A loop cysteine, flanked by a leucine and a glycine, sat at the centre of the binding site on the target, a ClpX-type ZB domain-containing protein. Beside its loop ran a helix with a hydrophobic face edged by charged residues. A 79-residue minibinder lay against both. All structures and effects described here came from computation, with no experiment behind them.

Target sequence: MNSFIYRSQIMKFTLPEPDPKDVCNLCGGNVGKDNLIQGQAANICFDCSDLAKEMADEKRKEIAEKEIQQMANDLSLENINTEKGNFDIADTGMATAYMYAERLYKAGYRKVE

Starting binder: SAINKKKLRVILSVHAKNPLEALENGRALIKELPESDSDKPYFEALAAALQEYKQNPSEETEADVAEALGFLFAHLRAQ

In the starting design, binder helix 1 laid Lys5, Leu8, Arg9 and Leu12 along the target helix, while Ile11 and His15 met the target loop at Cys27 and Leu26. Binder helix 4 reached the same loop through Phe73 and Arg77. Each variant was compared with its parent, the best design up to that point.

Leu8Arg, in helix 1, scored below the starting design. The leucine had rested against the target's Cys27, Asp47 and Cys48, and with arginine there the binder could not be placed reliably. Losing a compact hydrophobic contact may have been the cost in this parent, which kept its leucine.

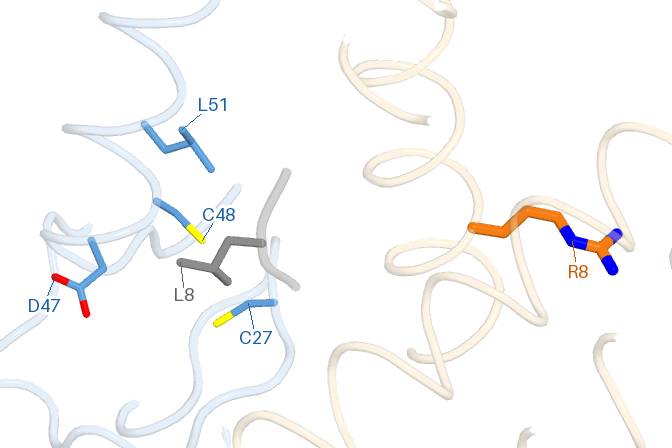
Leu8Arg overlaid on the parent's pose, with the old side chain in gray, the new one in orange and target residues Cys27, Asp47, Cys48 and Leu51 in blue. In every panel, a dashed line is a polar contact in that particular model; a bond that most other predictions lack is treated as absent in the text.

Leu76Tyr, in helix 4, was predicted to boost binding greatly. Leucine had only grazed the target's Cys27 and Gly28, whereas tyrosine lay against Gly28, plausibly because glycine leaves the backbone open to a flat ring. The binder's Phe73 also gained contact with target Val23, and its Arg77 formed a salt bridge with target Glu17. This variant became the parent.

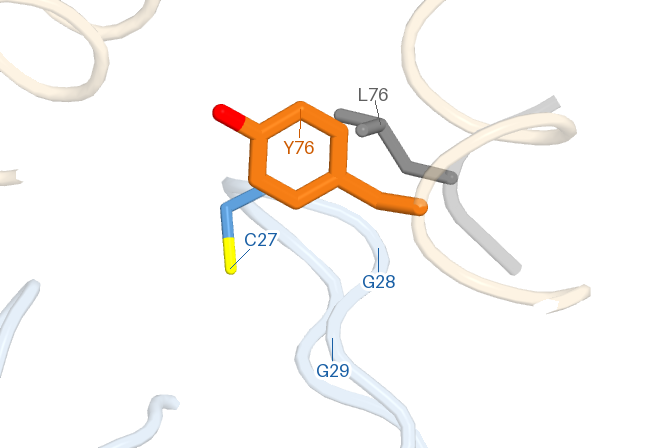
Leu76Tyr beside the target's Cys27, Gly28 and Gly29.

Arg9Trp with Leu12Phe came out far behind in the prediction. In helix 1, Arg9 had touched target Leu51 and paired with Glu58, while Leu12 nestled among the target's Leu26, Leu51, Ala52 and Met55. The variant had no dependable pose. Crowding by the rings or loss of the charge could have been responsible.

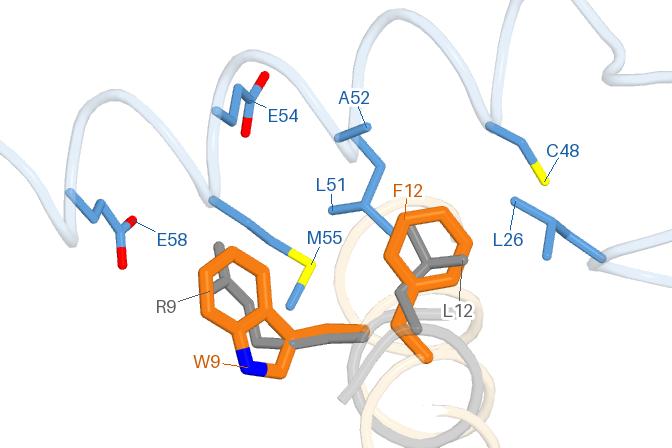
Arg9Trp and Leu12Phe with target residues including Leu26, Leu51, Met55 and Glu58.

Arg9Ile and Arg77Gln together scored far below the parent. Both binder arginines had made salt bridges, Arg9 to target Glu58 and Arg77 to target Glu17, which neutral replacements could not form. No convincing complex emerged, and the share of each change remained unknown.

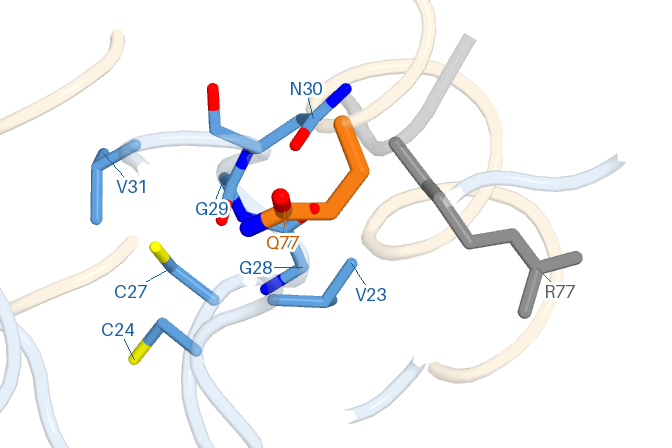
Arg77Gln superimposed on the parent's pose, near the target's Val23, Cys27, Gly28 and Asn30.

Leu8Arg, now made in the Tyr76 parent, was predicted to diminish binding sharply. The leucine's contacts with target Cys27 and Asp47 gave way to an uncertain placement of the whole binder. The tyrosine in helix 4 was evidently not enough to offset this change in helix 1.

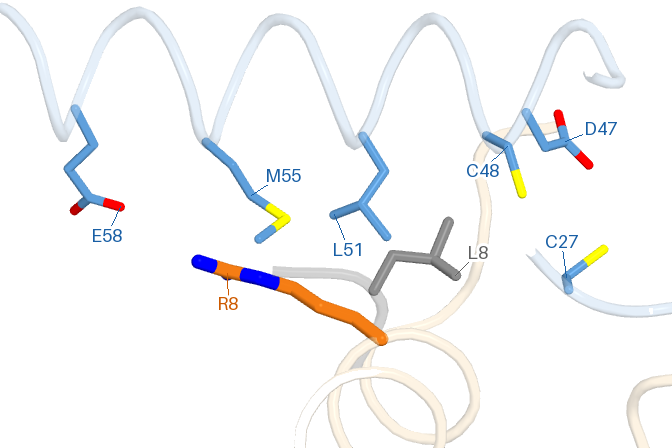
Leu8Arg with target residues including Cys27, Asp47, Cys48 and Leu51.

With Phe73Gln, in helix 4, the design came out ahead in the prediction. The ring had covered the target loop at Val23 and from Asn25 to Gly28. Glutamine stayed against Cys27 and Gly28 and added hydrogen bonds to the backbone of Asn25 and Leu26, suggesting that this exposed main chain suited a polar partner. Binder Leu12 gained contact with target Cys48, although Arg77 lost its bridge to target Glu17. Gln73 was carried forward.

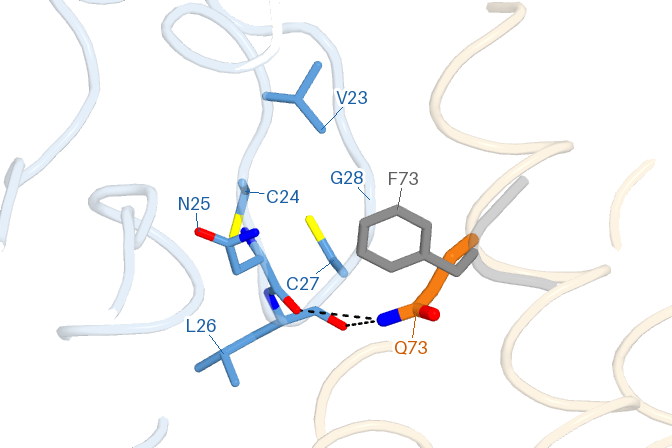
Phe73Gln along the target loop from Val23 to Gly28.

The helix 1 pair Ile11Phe and His15Arg scored far below the new parent. Ile11 had touched target Cys27, and His15 had leaned on target Leu26 while hydrogen bonding to its backbone. The larger replacements may not have fitted so close to the loop, though there was no trustworthy pose to confirm this.

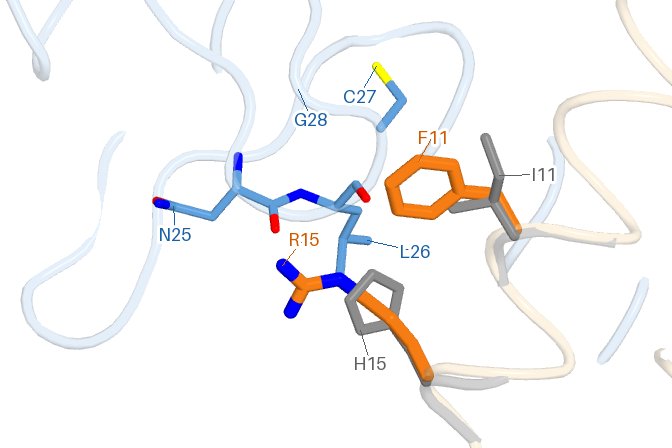
Ile11Phe and His15Arg laid onto the parent's pose, beside target residues Asn25 to Gly28.

Asn18Glu combined with Tyr76Arg scored about level with the parent. In a binder loop, Asn18 had lacked a steady partner, and glutamate there reached target Lys59 in a salt bridge. Arg76 exchanged the tyrosine's packing against target Cys27 and Gly28 for a hydrogen bond to the Cys27 backbone, and binder Gln73 lost touch with that cysteine. Gains and losses may have cancelled, and the parent was retained.

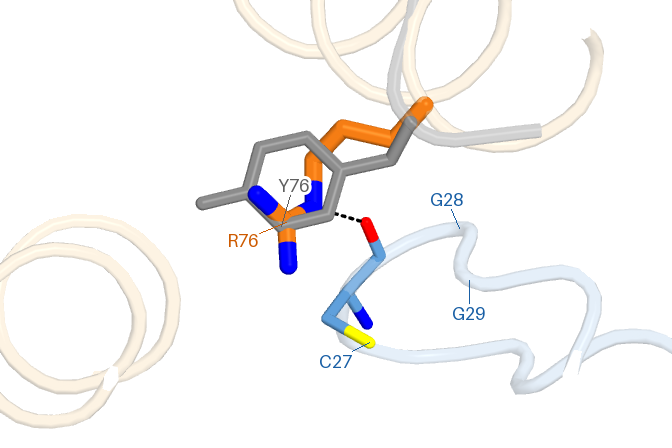
Tyr76Arg next to the target's Cys27, Gly28 and Gly29.

Arg9Tyr plus Ser13Phe, both in helix 1, fell far behind in the prediction. Ser13 had only brushed target Met55, so it had little contact to lose, but Arg9 had engaged the target's Leu51 and Glu58. The binder's position became uncertain, perhaps through the missing salt bridge or the added bulk.

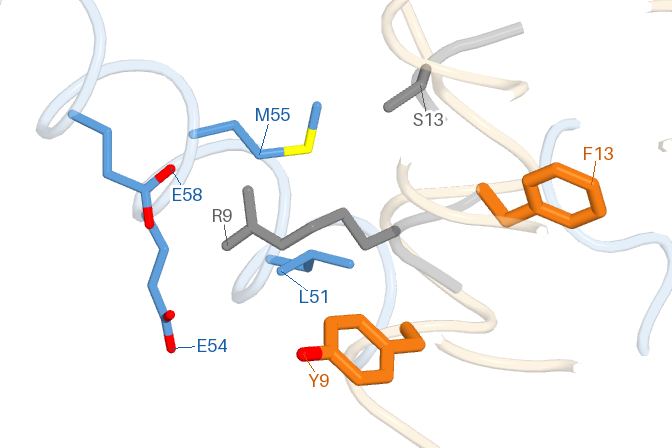
Arg9Tyr and Ser13Phe overlaid on the parent's pose, facing target Leu51, Glu54, Met55 and Glu58.

Tyr76Met was predicted to diminish binding. Methionine still met target Gly28 but no longer Cys27, and the binder's Gln73 and Arg77 lost contact with target Cys27 and Pro18, respectively. As leucine had also trailed tyrosine, an aliphatic side chain seemed less able to seat helix 4 on the loop.

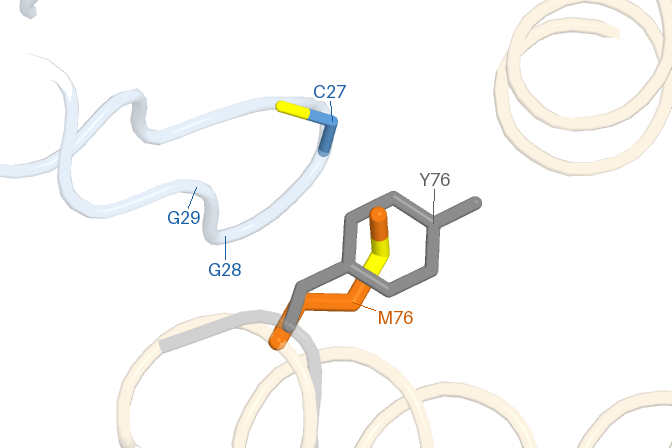
Tyr76Met alongside target residues Cys27, Gly28 and Gly29.

Arg77Lys left predicted binding essentially unchanged. Like arginine, lysine lay against the target's Pro18 and Val23 and preserved the main-chain hydrogen bond with Gly28. One long, flexible, positive side chain apparently served as well as the other, and the parent kept Arg77.

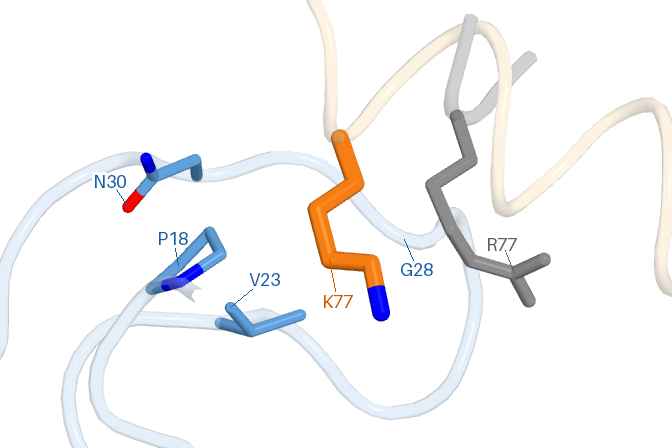
Arg77Lys with the target's Pro18, Val23, Gly28 and Asn30.

Ser13Leu came out about even with the parent. Leucine settled onto target Met55, which serine had scarcely reached, and binder Arg9 joined it there. However, Leu12 lost contact with target Cys48, and Gln73 lost its hydrogen bond to target Asn25. The extra packing seemed to bring no net benefit and was not adopted.

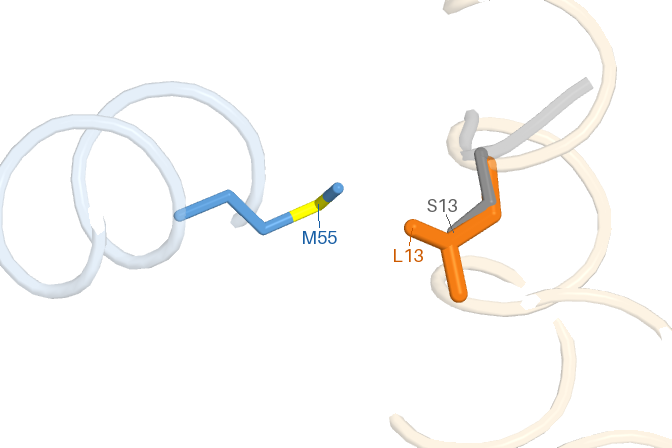
Ser13Leu beside the target's Met55.

Together, Arg9Leu and His15Tyr were predicted to diminish binding severely. They removed the helix 1 side chains that had bridged to target Glu58 and hydrogen bonded to the backbone of target Leu26. These polar links may have helped to align the helix, but the variant gave no reliable structure from which to judge.

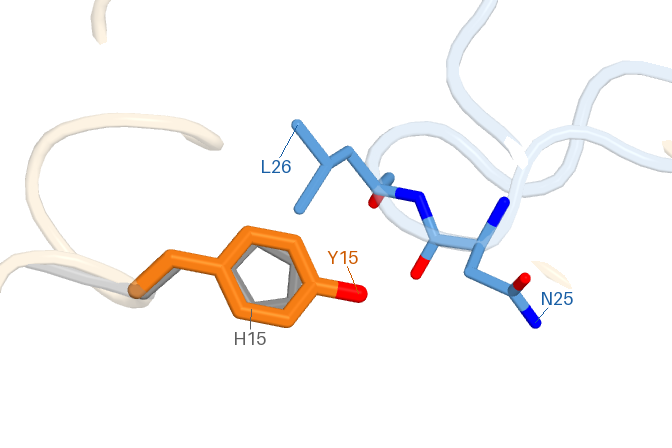
His15Tyr superimposed on the parent's pose, near target Asn25 and Leu26.

Arg77His scored below the parent. Histidine kept the contacts with target Pro18 and Val23 and also touched Gly28, hydrogen bonding to its backbone in place of the earlier bond between the two main chains. These contacts did not clearly explain the drop, though histidine is shorter than arginine or lysine and mostly uncharged.

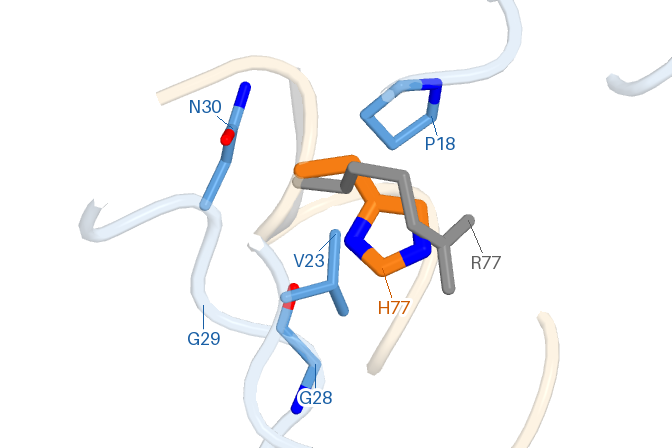
Arg77His with the parent laid onto the variant's pose, near the target's Pro18, Val23 and Gly28.

Leu8Arg paired with Asn18Glu scored above the parent. Arg8 left target Cys27, stayed against Asp47 and Cys48, reached Leu51 and formed a salt bridge with Asp47. Glu18 paired with target Lys59, while binder Ile11 lost its contact with Cys27. Salt bridges toward both ends of the target helix may have steadied each other, but neither change could take the credit alone: Leu8Arg had fallen behind only in parents lacking Gln73, and Asn18Glu was never tried by itself. Both passed into the new parent.

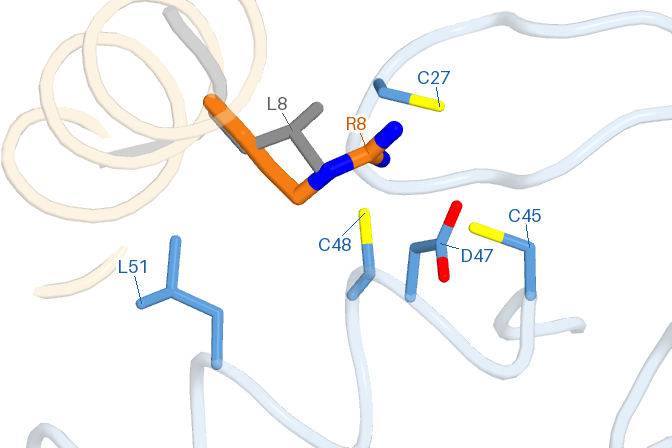
Leu8Arg among the target's Cys27, Cys45, Asp47, Cys48 and Leu51.

A variant carrying Arg8Ile and Arg77Ile came out far behind in the prediction. Arg8 had paired with target Asp47, and Arg77 had stretched across target Pro18 and Val23. Short, branched isoleucine offers neither that charge nor that reach, which may be why no well-defined complex was found.

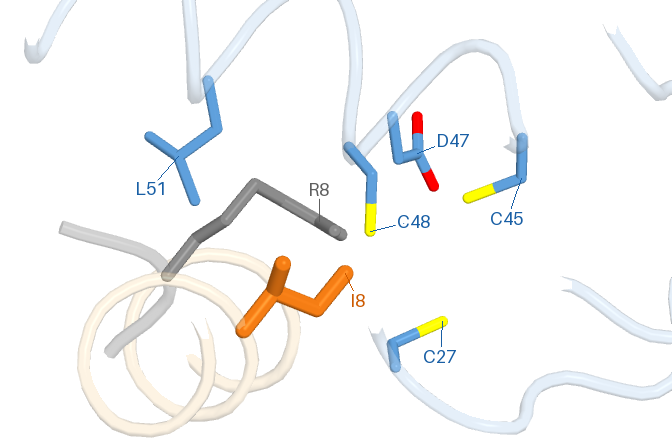
Arg8Ile with target residues Cys27, Cys45, Asp47, Cys48 and Leu51.

Lys5Arg, early in helix 1, made no appreciable difference to the prediction. Arginine reproduced the lysine's contact with target Leu51 and its salt bridge to Glu54, although binder Arg9 slipped off Leu51. Either positive residue appeared adequate, and Lys5 stayed.

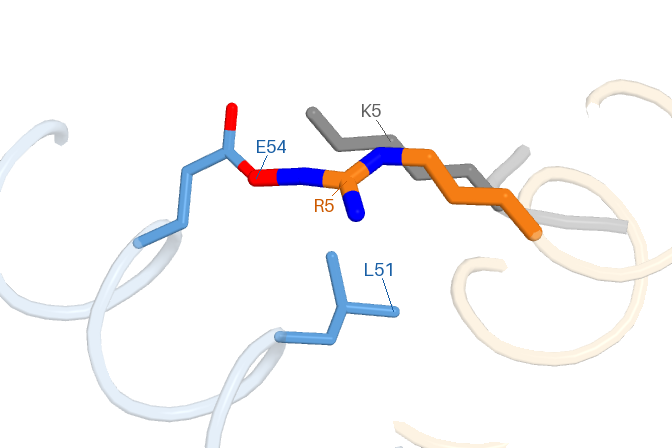
Lys5Arg facing the target's Leu51 and Glu54.

His15Leu with Arg77Tyr scored below the parent. Leu15 still touched target Leu26, and Tyr77 still covered target Pro18 and Val23, but the hydrogen bonds to the backbone of Leu26 and Gly28 were gone. Packing alone seemed a poor substitute, although the two losses could not be weighed separately.

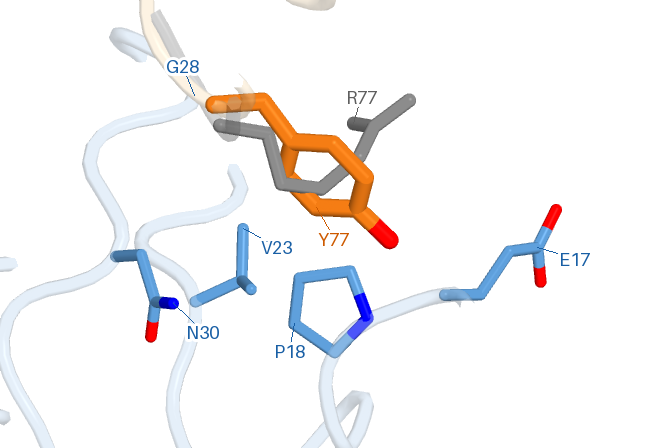
Arg77Tyr near target residues Glu17, Pro18, Val23, Gly28 and Asn30.

Arg9Pro was predicted to diminish binding greatly. Arginine had lain across the target's Leu51 and Met55 and bridged to Glu54 and Glu58, and the variant could not be positioned with confidence. Proline lacks that reach and charge, and it probably also disturbed helix 1, having no backbone amide hydrogen to donate.

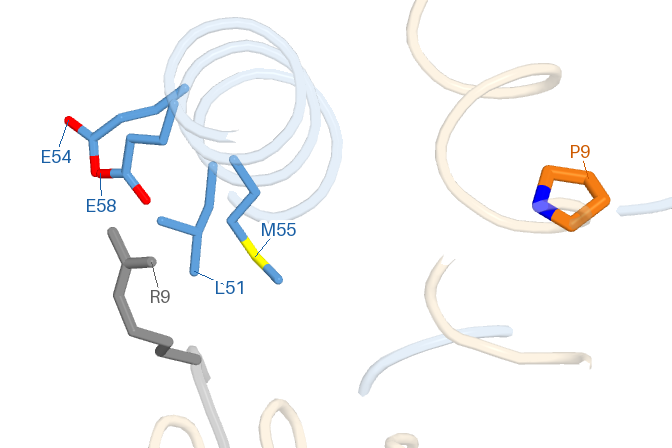
Arg9Pro overlaid on the parent's pose, opposite target Leu51, Glu54, Met55 and Glu58.

The best design overall carried Leu8Arg, Asn18Glu, Phe73Gln and Leu76Tyr. It scored far above the starting design, and its interface was predicted with confidence.

Final binder: SAINKKKRRVILSVHAKEPLEALENGRALIKELPESDSDKPYFEALAAALQEYKQNPSEETEADVAEALGFLQAHYRAQ

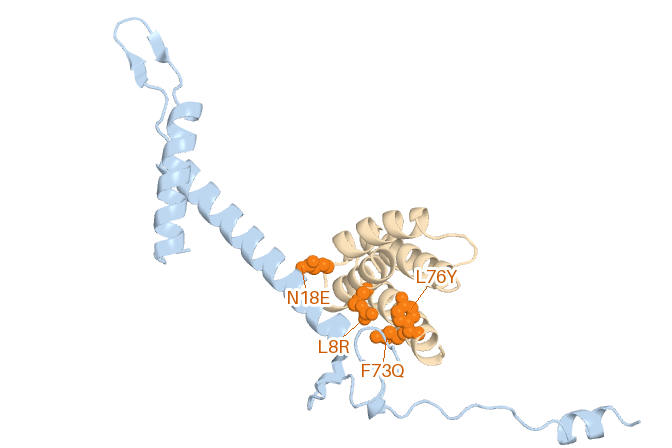
The whole final complex, with the target in pale blue, the binder in pale orange and the side chains that differ from the start as orange spheres.

Along the target helix, the predictions favored a hydrophobic centre bordered by complementary charges. Binder Leu12 occupied the patch formed by target Leu26, Cys48, Leu51, Ala52 and Met55. Around it, lysine or arginine at binder position 5 met target Glu54, and Arg9 met Glu54 and Glu58. Arg8 and Glu18, facing target Asp47 and Lys59, were favored as a pair in a binder that already had Gln73.

Along the target loop, the predictions favored close packing combined with hydrogen bonds to the backbone. That meant binder His15 and Gln73 at target Leu26, tyrosine at position 76 beside target Cys27, and arginine or lysine at position 77 across target Pro18 and Val23. They argued against leucine or methionine at binder position 76, against uncharged residues at 77, and against replacing Arg9 or His15 or enlarging Ile11 or Leu12. Most of those warnings came from paired changes, so they applied more firmly to the combinations than to any single residue.